Designing a nanobody against an Azospirillum MaoC-like dehydratase domain protein

The target is the Azospirillum protein annotated as "N-terminal of MaoC-like dehydratase domain-containing protein".

Target sequence: MHLFDTLREGAAFGAQELHLSDALMERWTSLYPDDPPDGRMPAGMIAVASMRAYSSLVVPRPPGNIHGSQRYEMLRRPVVGERLTTRIACAGKELKRDRRWVHFDTETVGEDGTPCFRGRMTILWAA

Starting nanobody, numbered sequentially along its chain: EVQLVESGGGLVQPGGSLRLSCAASGRTSGILTMAWFRQAPGQEREFVAGIFVLFEETLYADSVRGRFTNSRDNSKNTLYLQMNSLRAEDTAVYYCAAVKAYLPDGLPRPEGYDYWGQGTLVTVSS

Folding the sequences together gives this model.
């Protein structure tokens, strides 16, 4: 269980692969018909893919965590067909007004190792 | 705006199978998380199975793992629950739920879902 008191700045939680397949793009278009991919990863998918890495890699988590905010830096927009790897690590934690805030950094790279985008998410930690 | 309609409930003997369907209609764009819940008389709604629609990744309650399979037909906006090896304790009203958000921490929580179907009754009795 990843508790606030045991989370440490710099702790890594592994990596997750995402294939930007035609099937994934088709599901995106079904969900967002006014935002079809133009051969590149849709901008809205960047946040969802980064949250997927948190969801699957930072486990187990206390029940009741709440997402606060997310920020992303684009370096290169991935193209359809690429296989991406996202890594996630604890970037820090802070106690403000009796609320537990945990920060995670994500980095998503292509198969050749080139960085595509980096993110920071901030989560209100339940325990 | 979003309408969820469950079907496929009924009476079945222990060890039998049923397939539930949840058809989504209306303003369904942006639905990223769907789930099945169930409620037996006098009990709170219980998470059964969920799916993150974009990635087709599923989660199951421990009580149904290995017996139930959650799947989705993207072309029909329909969520399925294949229920095998049914037991008397599976007797409940089954509800489909959806939300226009990715819920990594809230998937098993009914409070995270904005849209609910009317429910379909499953009775497992000898």
């Amino acid at each position: 269980m990843h508790l606030f008191d045991t989370l440490r700045e710099g702790a890594a939680f592994g990596a997750q692969e995402l294939h930007l397949s035609d099937a994934l793009m088709e599901r995106w278009t079904s969900l967002y018909p006014d935002d079809p991919p133009d051969g590149r990863m849709p901008a809205g998918m960047i946040a969802v893919a980064s949250m997927r890495a948190y969801s699957s890699l930072v486990v187990p988590r206390p029940p009741g965590n709440i997402h606060g905010s997310q920020r992303y830096e684009m370096l290169r927009r991935p193209v359809v067909g690429e296989r991406l790897t996202t890594r996630i690590a604890c970037a820090g934690k802070e106690l403000k007004r009796d609320r537990r805030w945990v920060h995670f950094d994500t980095e998503t790279v292509g198969e050749d190792g080139t960085p595509c985008f980096r993110g920071r998410m901030t989560i209100l930690w339940a325990a | 705006e979003v309408q969820l309609v469950e079907s496929g409930g009924g009476l079945v003997q222990p060890g039998g199978s049923l397939r539930l369907s949840c058809a989504a209609s209306g303003r369904t764009s942006g639905i990223l998380t769907m789930a099945w819940f169930r409620q037996a008389p006098g009990q709170e709604r219980e998470f059964v199975a969920g799916i993150f629609v974009l990635f087709e990744e599923t989660l199951y309650a421990d009580s149904v793992r290995g017996r139930f399979t959650n799947s989705r037909d993207n072309s029909k906006n329909t969520l399925y629950l294949q229920m095998n090896s049914l037991r008397a304790e599976d007797t409940a009203v089954y509800y489909c739920a959806a939300v226009k958000a990715y819920l990594p921490d809230g998937l098993p929580r009914p409070e995270g879902y904005d849209y609910w179907g009317q429910g379909t009754l499953v009775t497992v009795s000898s």

Every structure and outcome here comes from prediction, and none has been measured.

Round 1. Binder L54, in CDR2, lies against target L24, R27, W28, L31 and V48, and its backbone hydrogen-bonds to R27. What does the mutation L54H do?

Result: It is predicted to bind far worse, so the starting design remains the template, the best so far and the base for the next mutation. No reliable pose emerges. Histidine is probably too polar for this largely hydrophobic patch.

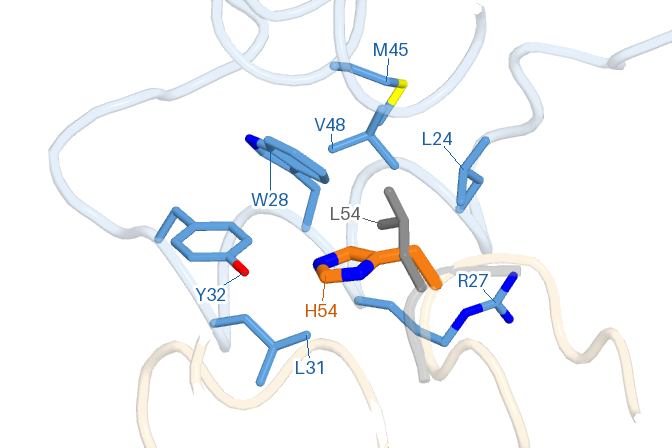
L54H, with the old side chain gray, the new one orange and target residues, including L24, R27, W28 and L31, blue. Throughout, dashed lines are the polar contacts of just the one model drawn; the text goes by what most predictions agree on, which may be fewer bonds.

Round 2. In CDR3, binder D105 forms a salt bridge with target R61, hydrogen-bonds to target Y54 and touches N65. How does D105L fare?

Result: The variant ranks lower and cannot be placed with confidence. Leucine is close to aspartate in size but can make neither polar interaction, which likely explains the drop.

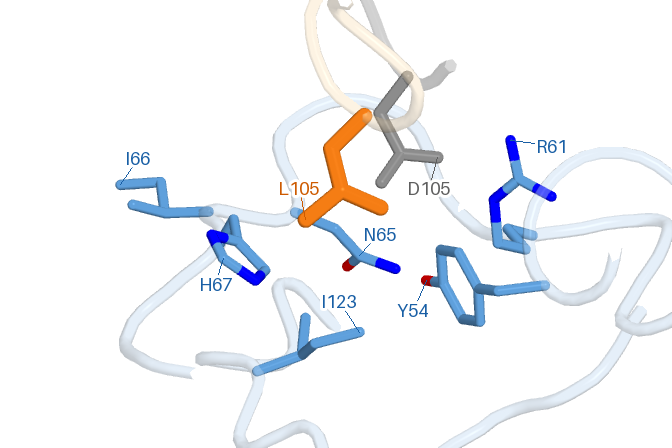
D105L beside target Y54, R61 and N65.

Round 3. Binder G30, in CDR1, shares a backbone-to-backbone hydrogen bond with target L31. What happens with G30I?

Result: Predicted binding is worse, and the pose is uncertain. A branched side chain may restrict a backbone shape that glycine adopts easily.

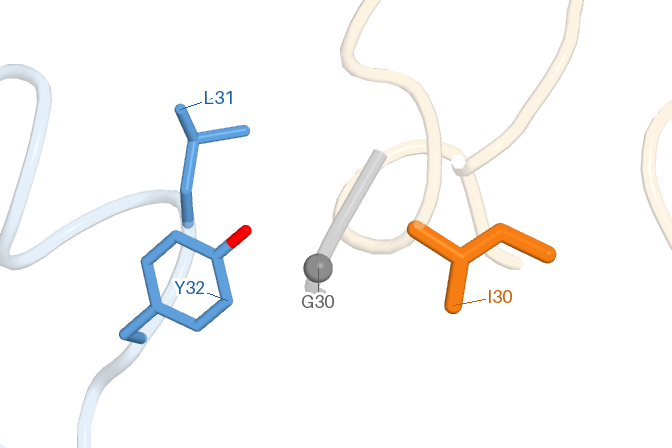
G30I near target L31 and Y32.

Round 4. G30F puts an aromatic ring on that same backbone partner of target L31. How does it compare with the template?

Result: It ranks lower. The ring meets target L31 and Y32, and binder L32 also reaches Y32. The added contacts do not explain the drop, but losing glycine may cost more than they return.

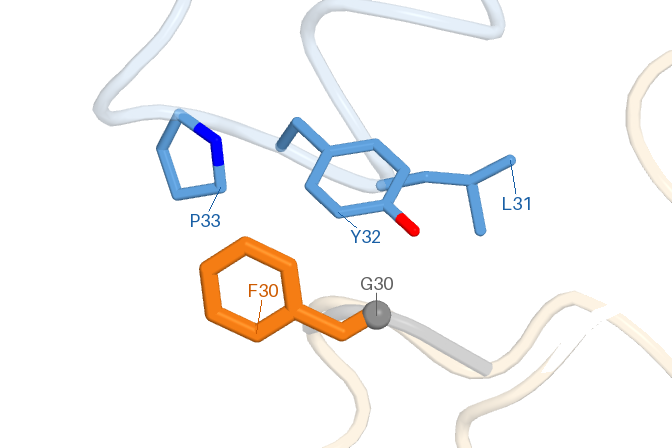
G30F with target L31, Y32 and P33.

Round 5. L54S puts a small hydroxyl side chain where the binder's leucine meets target L24, R27, W28, L31 and V48. What follows?

Result: The design ranks far lower, with no dependable pose. Serine and histidine differ in size but are both polar, suggesting that this patch needs a nonpolar partner.

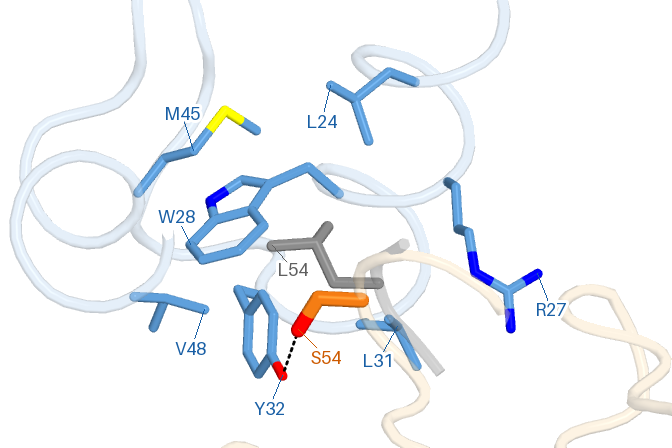
L54S among target L24, R27, W28, L31 and V48.

Round 6. Binder E57, in CDR2, rests against target R52 and forms a salt bridge with it. What is the effect of E57W?

Result: It is predicted to bind far worse, and its position on the target is unresolved. Tryptophan can stack on arginine, but here that seems a poor substitute for an opposite charge.

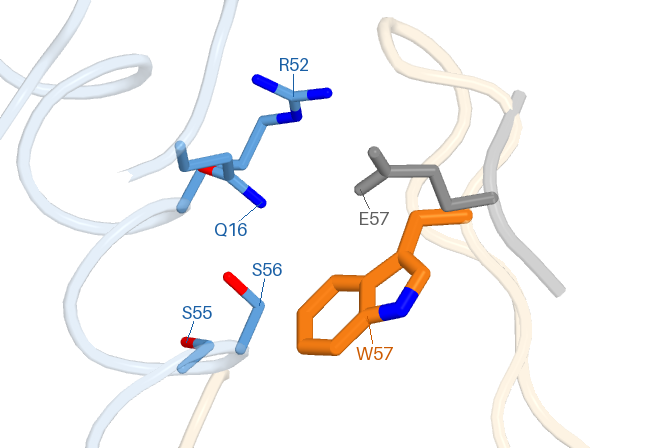
E57W near target R52, S55 and S56.

Round 7. D105H offers a polar ring in place of the binder aspartate that engages target Y54, R61 and N65. Where does it rank?

Result: Lower than the template, and without a trustworthy pose. Histidine can form hydrogen bonds, but like leucine it lacks the negative charge that target R61 appears to favor.

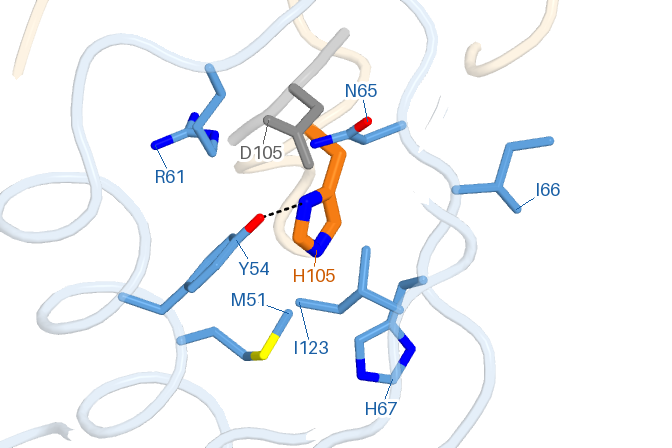
D105H with target Y54, R61, N65 and H67.

Round 8. Binder Y102, in CDR3, sits against target V48, M51 and R52. What comes of removing its hydroxyl with Y102F?

Result: The variant is predicted to bind better and becomes the template. F102 keeps the same partners, while binder V53 loses contact with target L31 and binder P104 with target S55. The contacts do not explain the gain, though a plain ring may suit the nonpolar valine and methionine better.

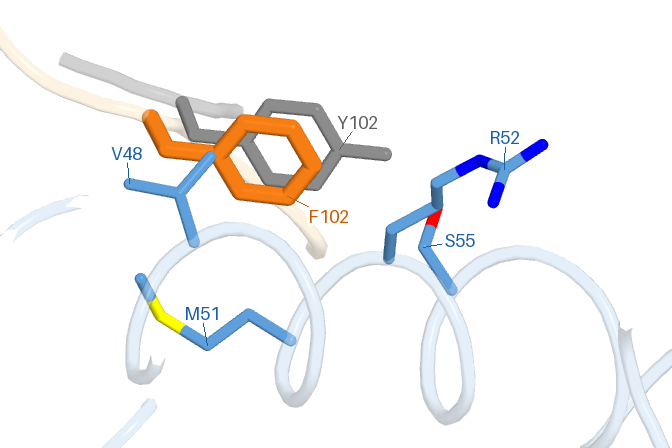
Y102F against target V48, M51 and R52.

Round 9. On the template carrying F102, D105W replaces the binder's partner for target Y54, R61 and N65 with a large aromatic residue. How does it do?

Result: It ranks far lower, and no convincing pose is found. All three replacements remove the charge that pairs with R61, and tryptophan probably adds crowding.

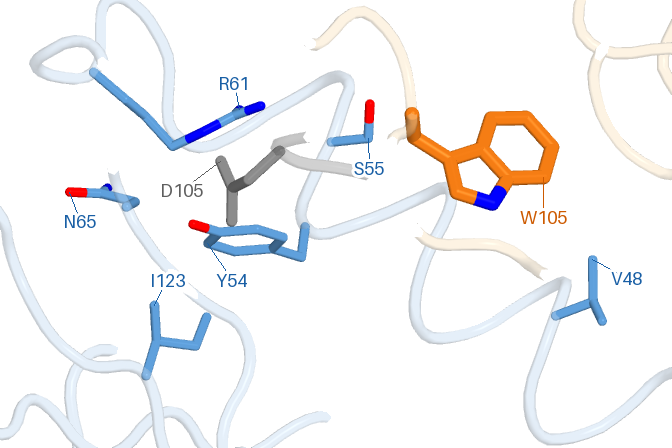
D105W laid onto the earlier design's pose, near target Y54, R61 and N65.

Round 10. Binder I31, in CDR1, only grazes target L31. What does I31Q change?

Result: Predicted binding is far worse. Glutamine makes just as little contact, but binder G30 loses its hydrogen bond to target L31. Binder S29 also parts from target P33, and binder F55 from target A49. The isoleucine may help hold its loop in shape.

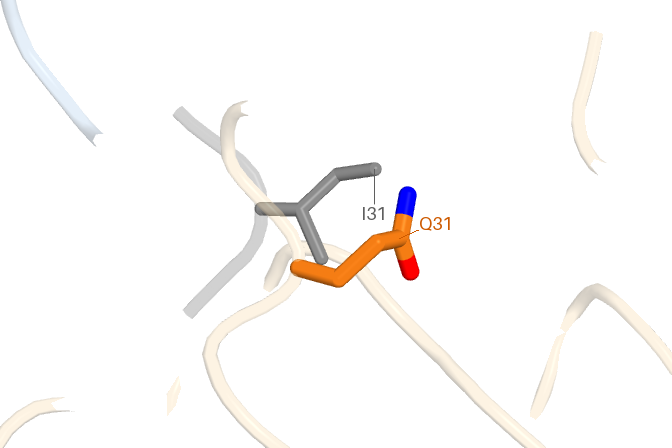
I31Q, with no target residue close enough to be drawn.

Round 11. G30I again replaces the binder glycine that hydrogen-bonds to target L31, now with F102 present. What is the outcome?

Result: It ranks far lower than the template, again with no settled pose. The apparent preference for glycine holds with either aromatic residue at binder position 102.

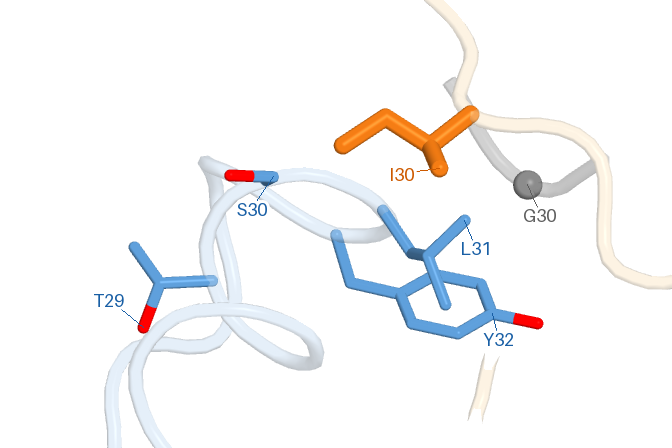
G30I laid onto the earlier design's pose, beside target S30, L31 and Y32.

Round 12. Binder P108, in CDR3, has no consistent contact with the target. What happens with P108G?

Result: The design ranks higher, so the template now carries Y102F and P108G. G108 has no lasting target contact either, but binder P104 gains one with target H67. Replacing a rigid proline may let the loop settle more comfortably.

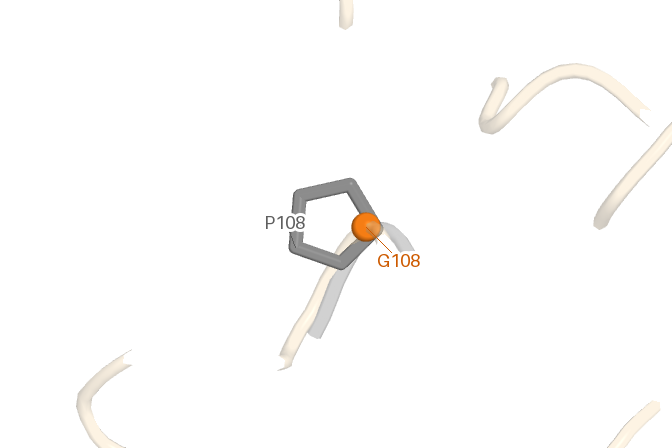
P108G, with no target residue near enough to be shown.

Round 13. Binder P104 touches target M51, Y54 and H67, and its backbone hydrogen-bonds to target R61. How does P104I compare?

Result: It is predicted to bind far worse. Isoleucine meets target M51, Y54 and S55, but the H67 contact and the bond to R61 are gone. Here proline's rigidity probably holds the backbone in position for that bond.

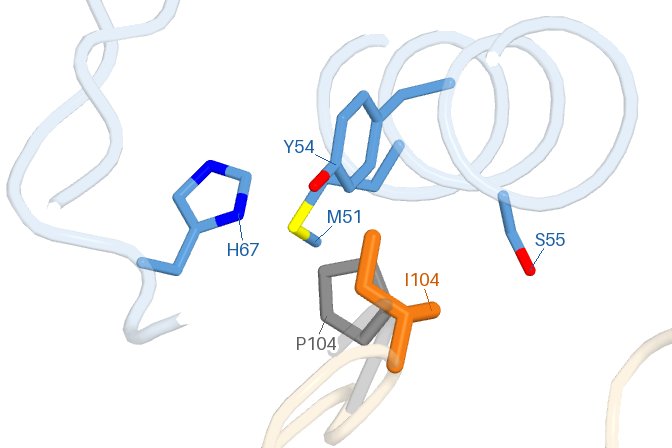
P104I among target M51, Y54, S55 and H67.

Round 14. G30K adds a long, positively charged side chain where the binder's backbone bonds to target L31. Where does this rank?

Result: Far lower. Lysine reaches target Y32 and binder L32 meets target L31, but the backbone bond disappears, as does the contact of binder P104 with target H67. Making room for a side chain may disturb the fit beyond CDR1.

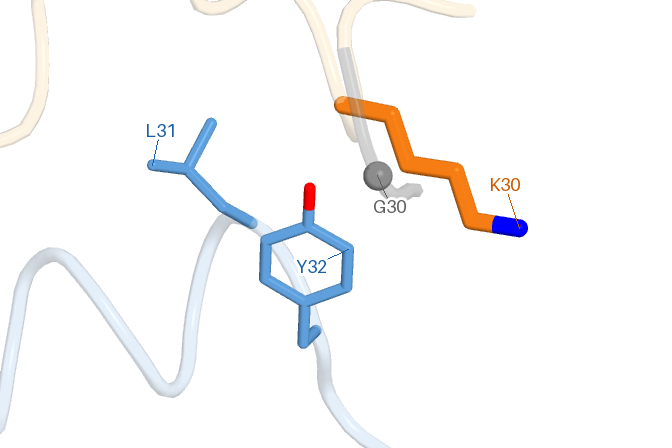
G30K next to target L31 and Y32.

Round 15. Binder F102 covers target V48, M51 and R52. What does trimming it to a methyl group with F102A do?

Result: The design ranks far lower. Alanine only brushes target M51. Binder L32 picks up target Y32, and binder L54 trades target M45 for V48. Together with Y102F, this suggests that the ring does the useful work at this position.

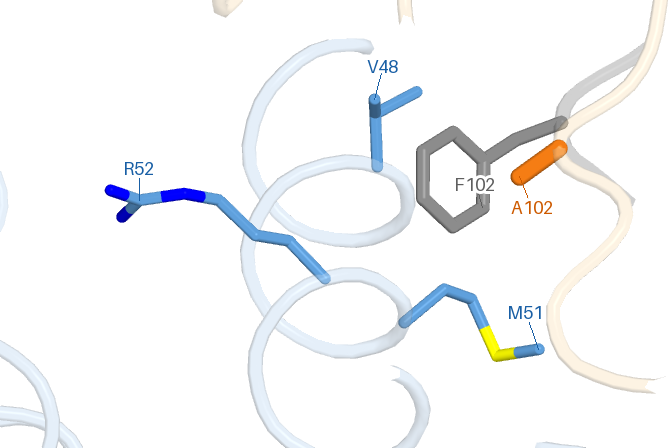
F102A facing target V48, M51 and R52.

Round 16. Binder F52, in CDR2, makes only marginal contact with target S55. How does F52L fare?

Result: It is predicted to bind worse, and leucine has no persistent target contact. So small a change in contact hardly explains the outcome. The ring may instead support the binder's own loops.

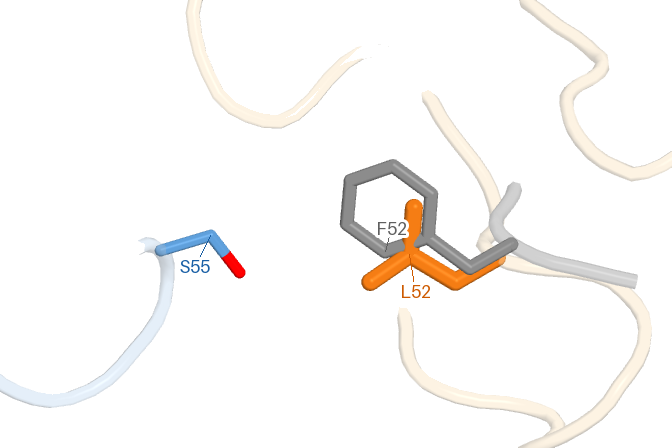
F52L near target S55.

Round 17. G30Q gives the binder a neutral, polar side chain at its backbone link to target L31. What is the effect?

Result: The variant ranks far lower, although Q30 keeps the hydrogen bond and touches target Y32. Binder L54 loses target M45. Keeping the bond is evidently not enough, which points to glycine's small size or backbone freedom.

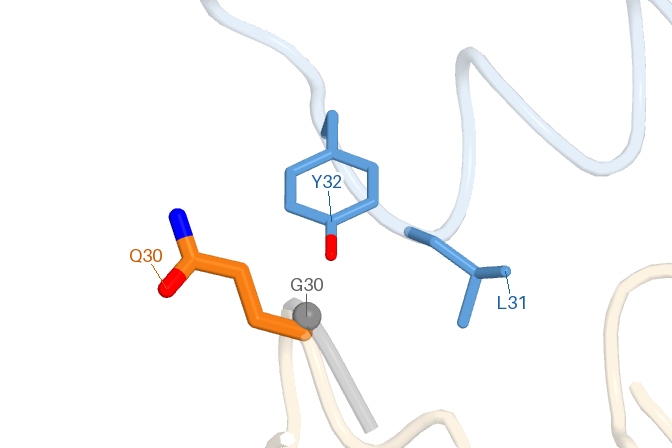
G30Q beside target L31 and Y32.

Round 18. G30V places a short, branched side chain on the binder residue bonded to target L31. What follows?

Result: Predicted binding is far worse, and the nanobody shifts on the target. V30 loses the bond and lies against target W28 and G44. Binder I31 and V53 gain backbone hydrogen bonds to target Y32 and R27 respectively, and binder L32 meets target V48. However, binder L54 leaves target M45, and binder F55 leaves target L18 and L24. The new contacts apparently cannot make up for the lost glycine and hydrophobic packing.

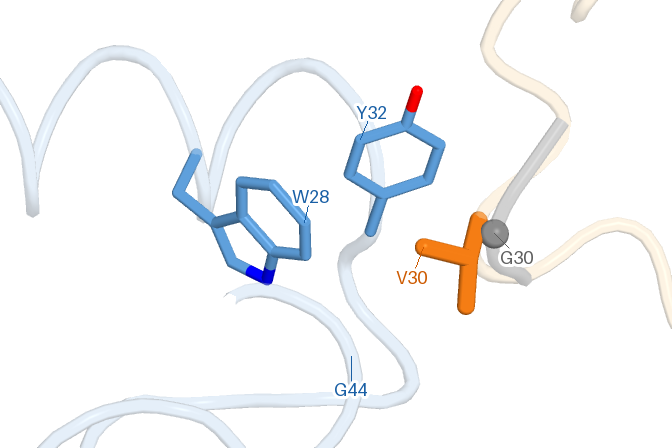
G30V, with the old binder laid onto the new pose, near target W28, Y32 and G44.

The best design overall carries Y102F and P108G. It ranks far higher than the starting nanobody, and its interface is predicted with confidence.

Final sequence: EVQLVESGGGLVQPGGSLRLSCAASGRTSGILTMAWFRQAPGQEREFVAGIFVLFEETLYADSVRGRFTNSRDNSKNTLYLQMNSLRAEDTAVYYCAAVKAFLPDGLGRPEGYDYWGQGTLVTVSS

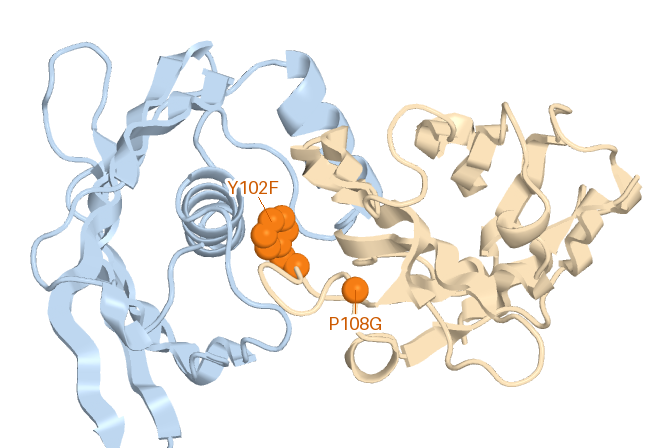
The whole final complex, with the target pale blue, the binder pale orange and the Y102F and P108G sites as orange spheres.

Against this target, the predictions favor a hydrophobic core supported by acidic side chains. The core needs binder L54 against target L24, R27, W28, L31 and M45, and an aromatic ring at binder position 102, preferably phenylalanine, against target V48, M51 and R52. Binder E57 and D105 supply negative charges for target R52 and R61. Binder F55 adds contact with target L18, L24, V48 and R52, and binder E56 pairs with target R27, though neither is tested by mutation.

The predictions also favor residues that probably set the shape of the binder's loops: glycine at 30, isoleucine at 31, phenylalanine at 52, proline at 104 and glycine at 108. They disfavor polar residues at 54, loss of the acids at 57 and 105, removal of the ring at 102, and every side chain tried at 30, even those that add contacts.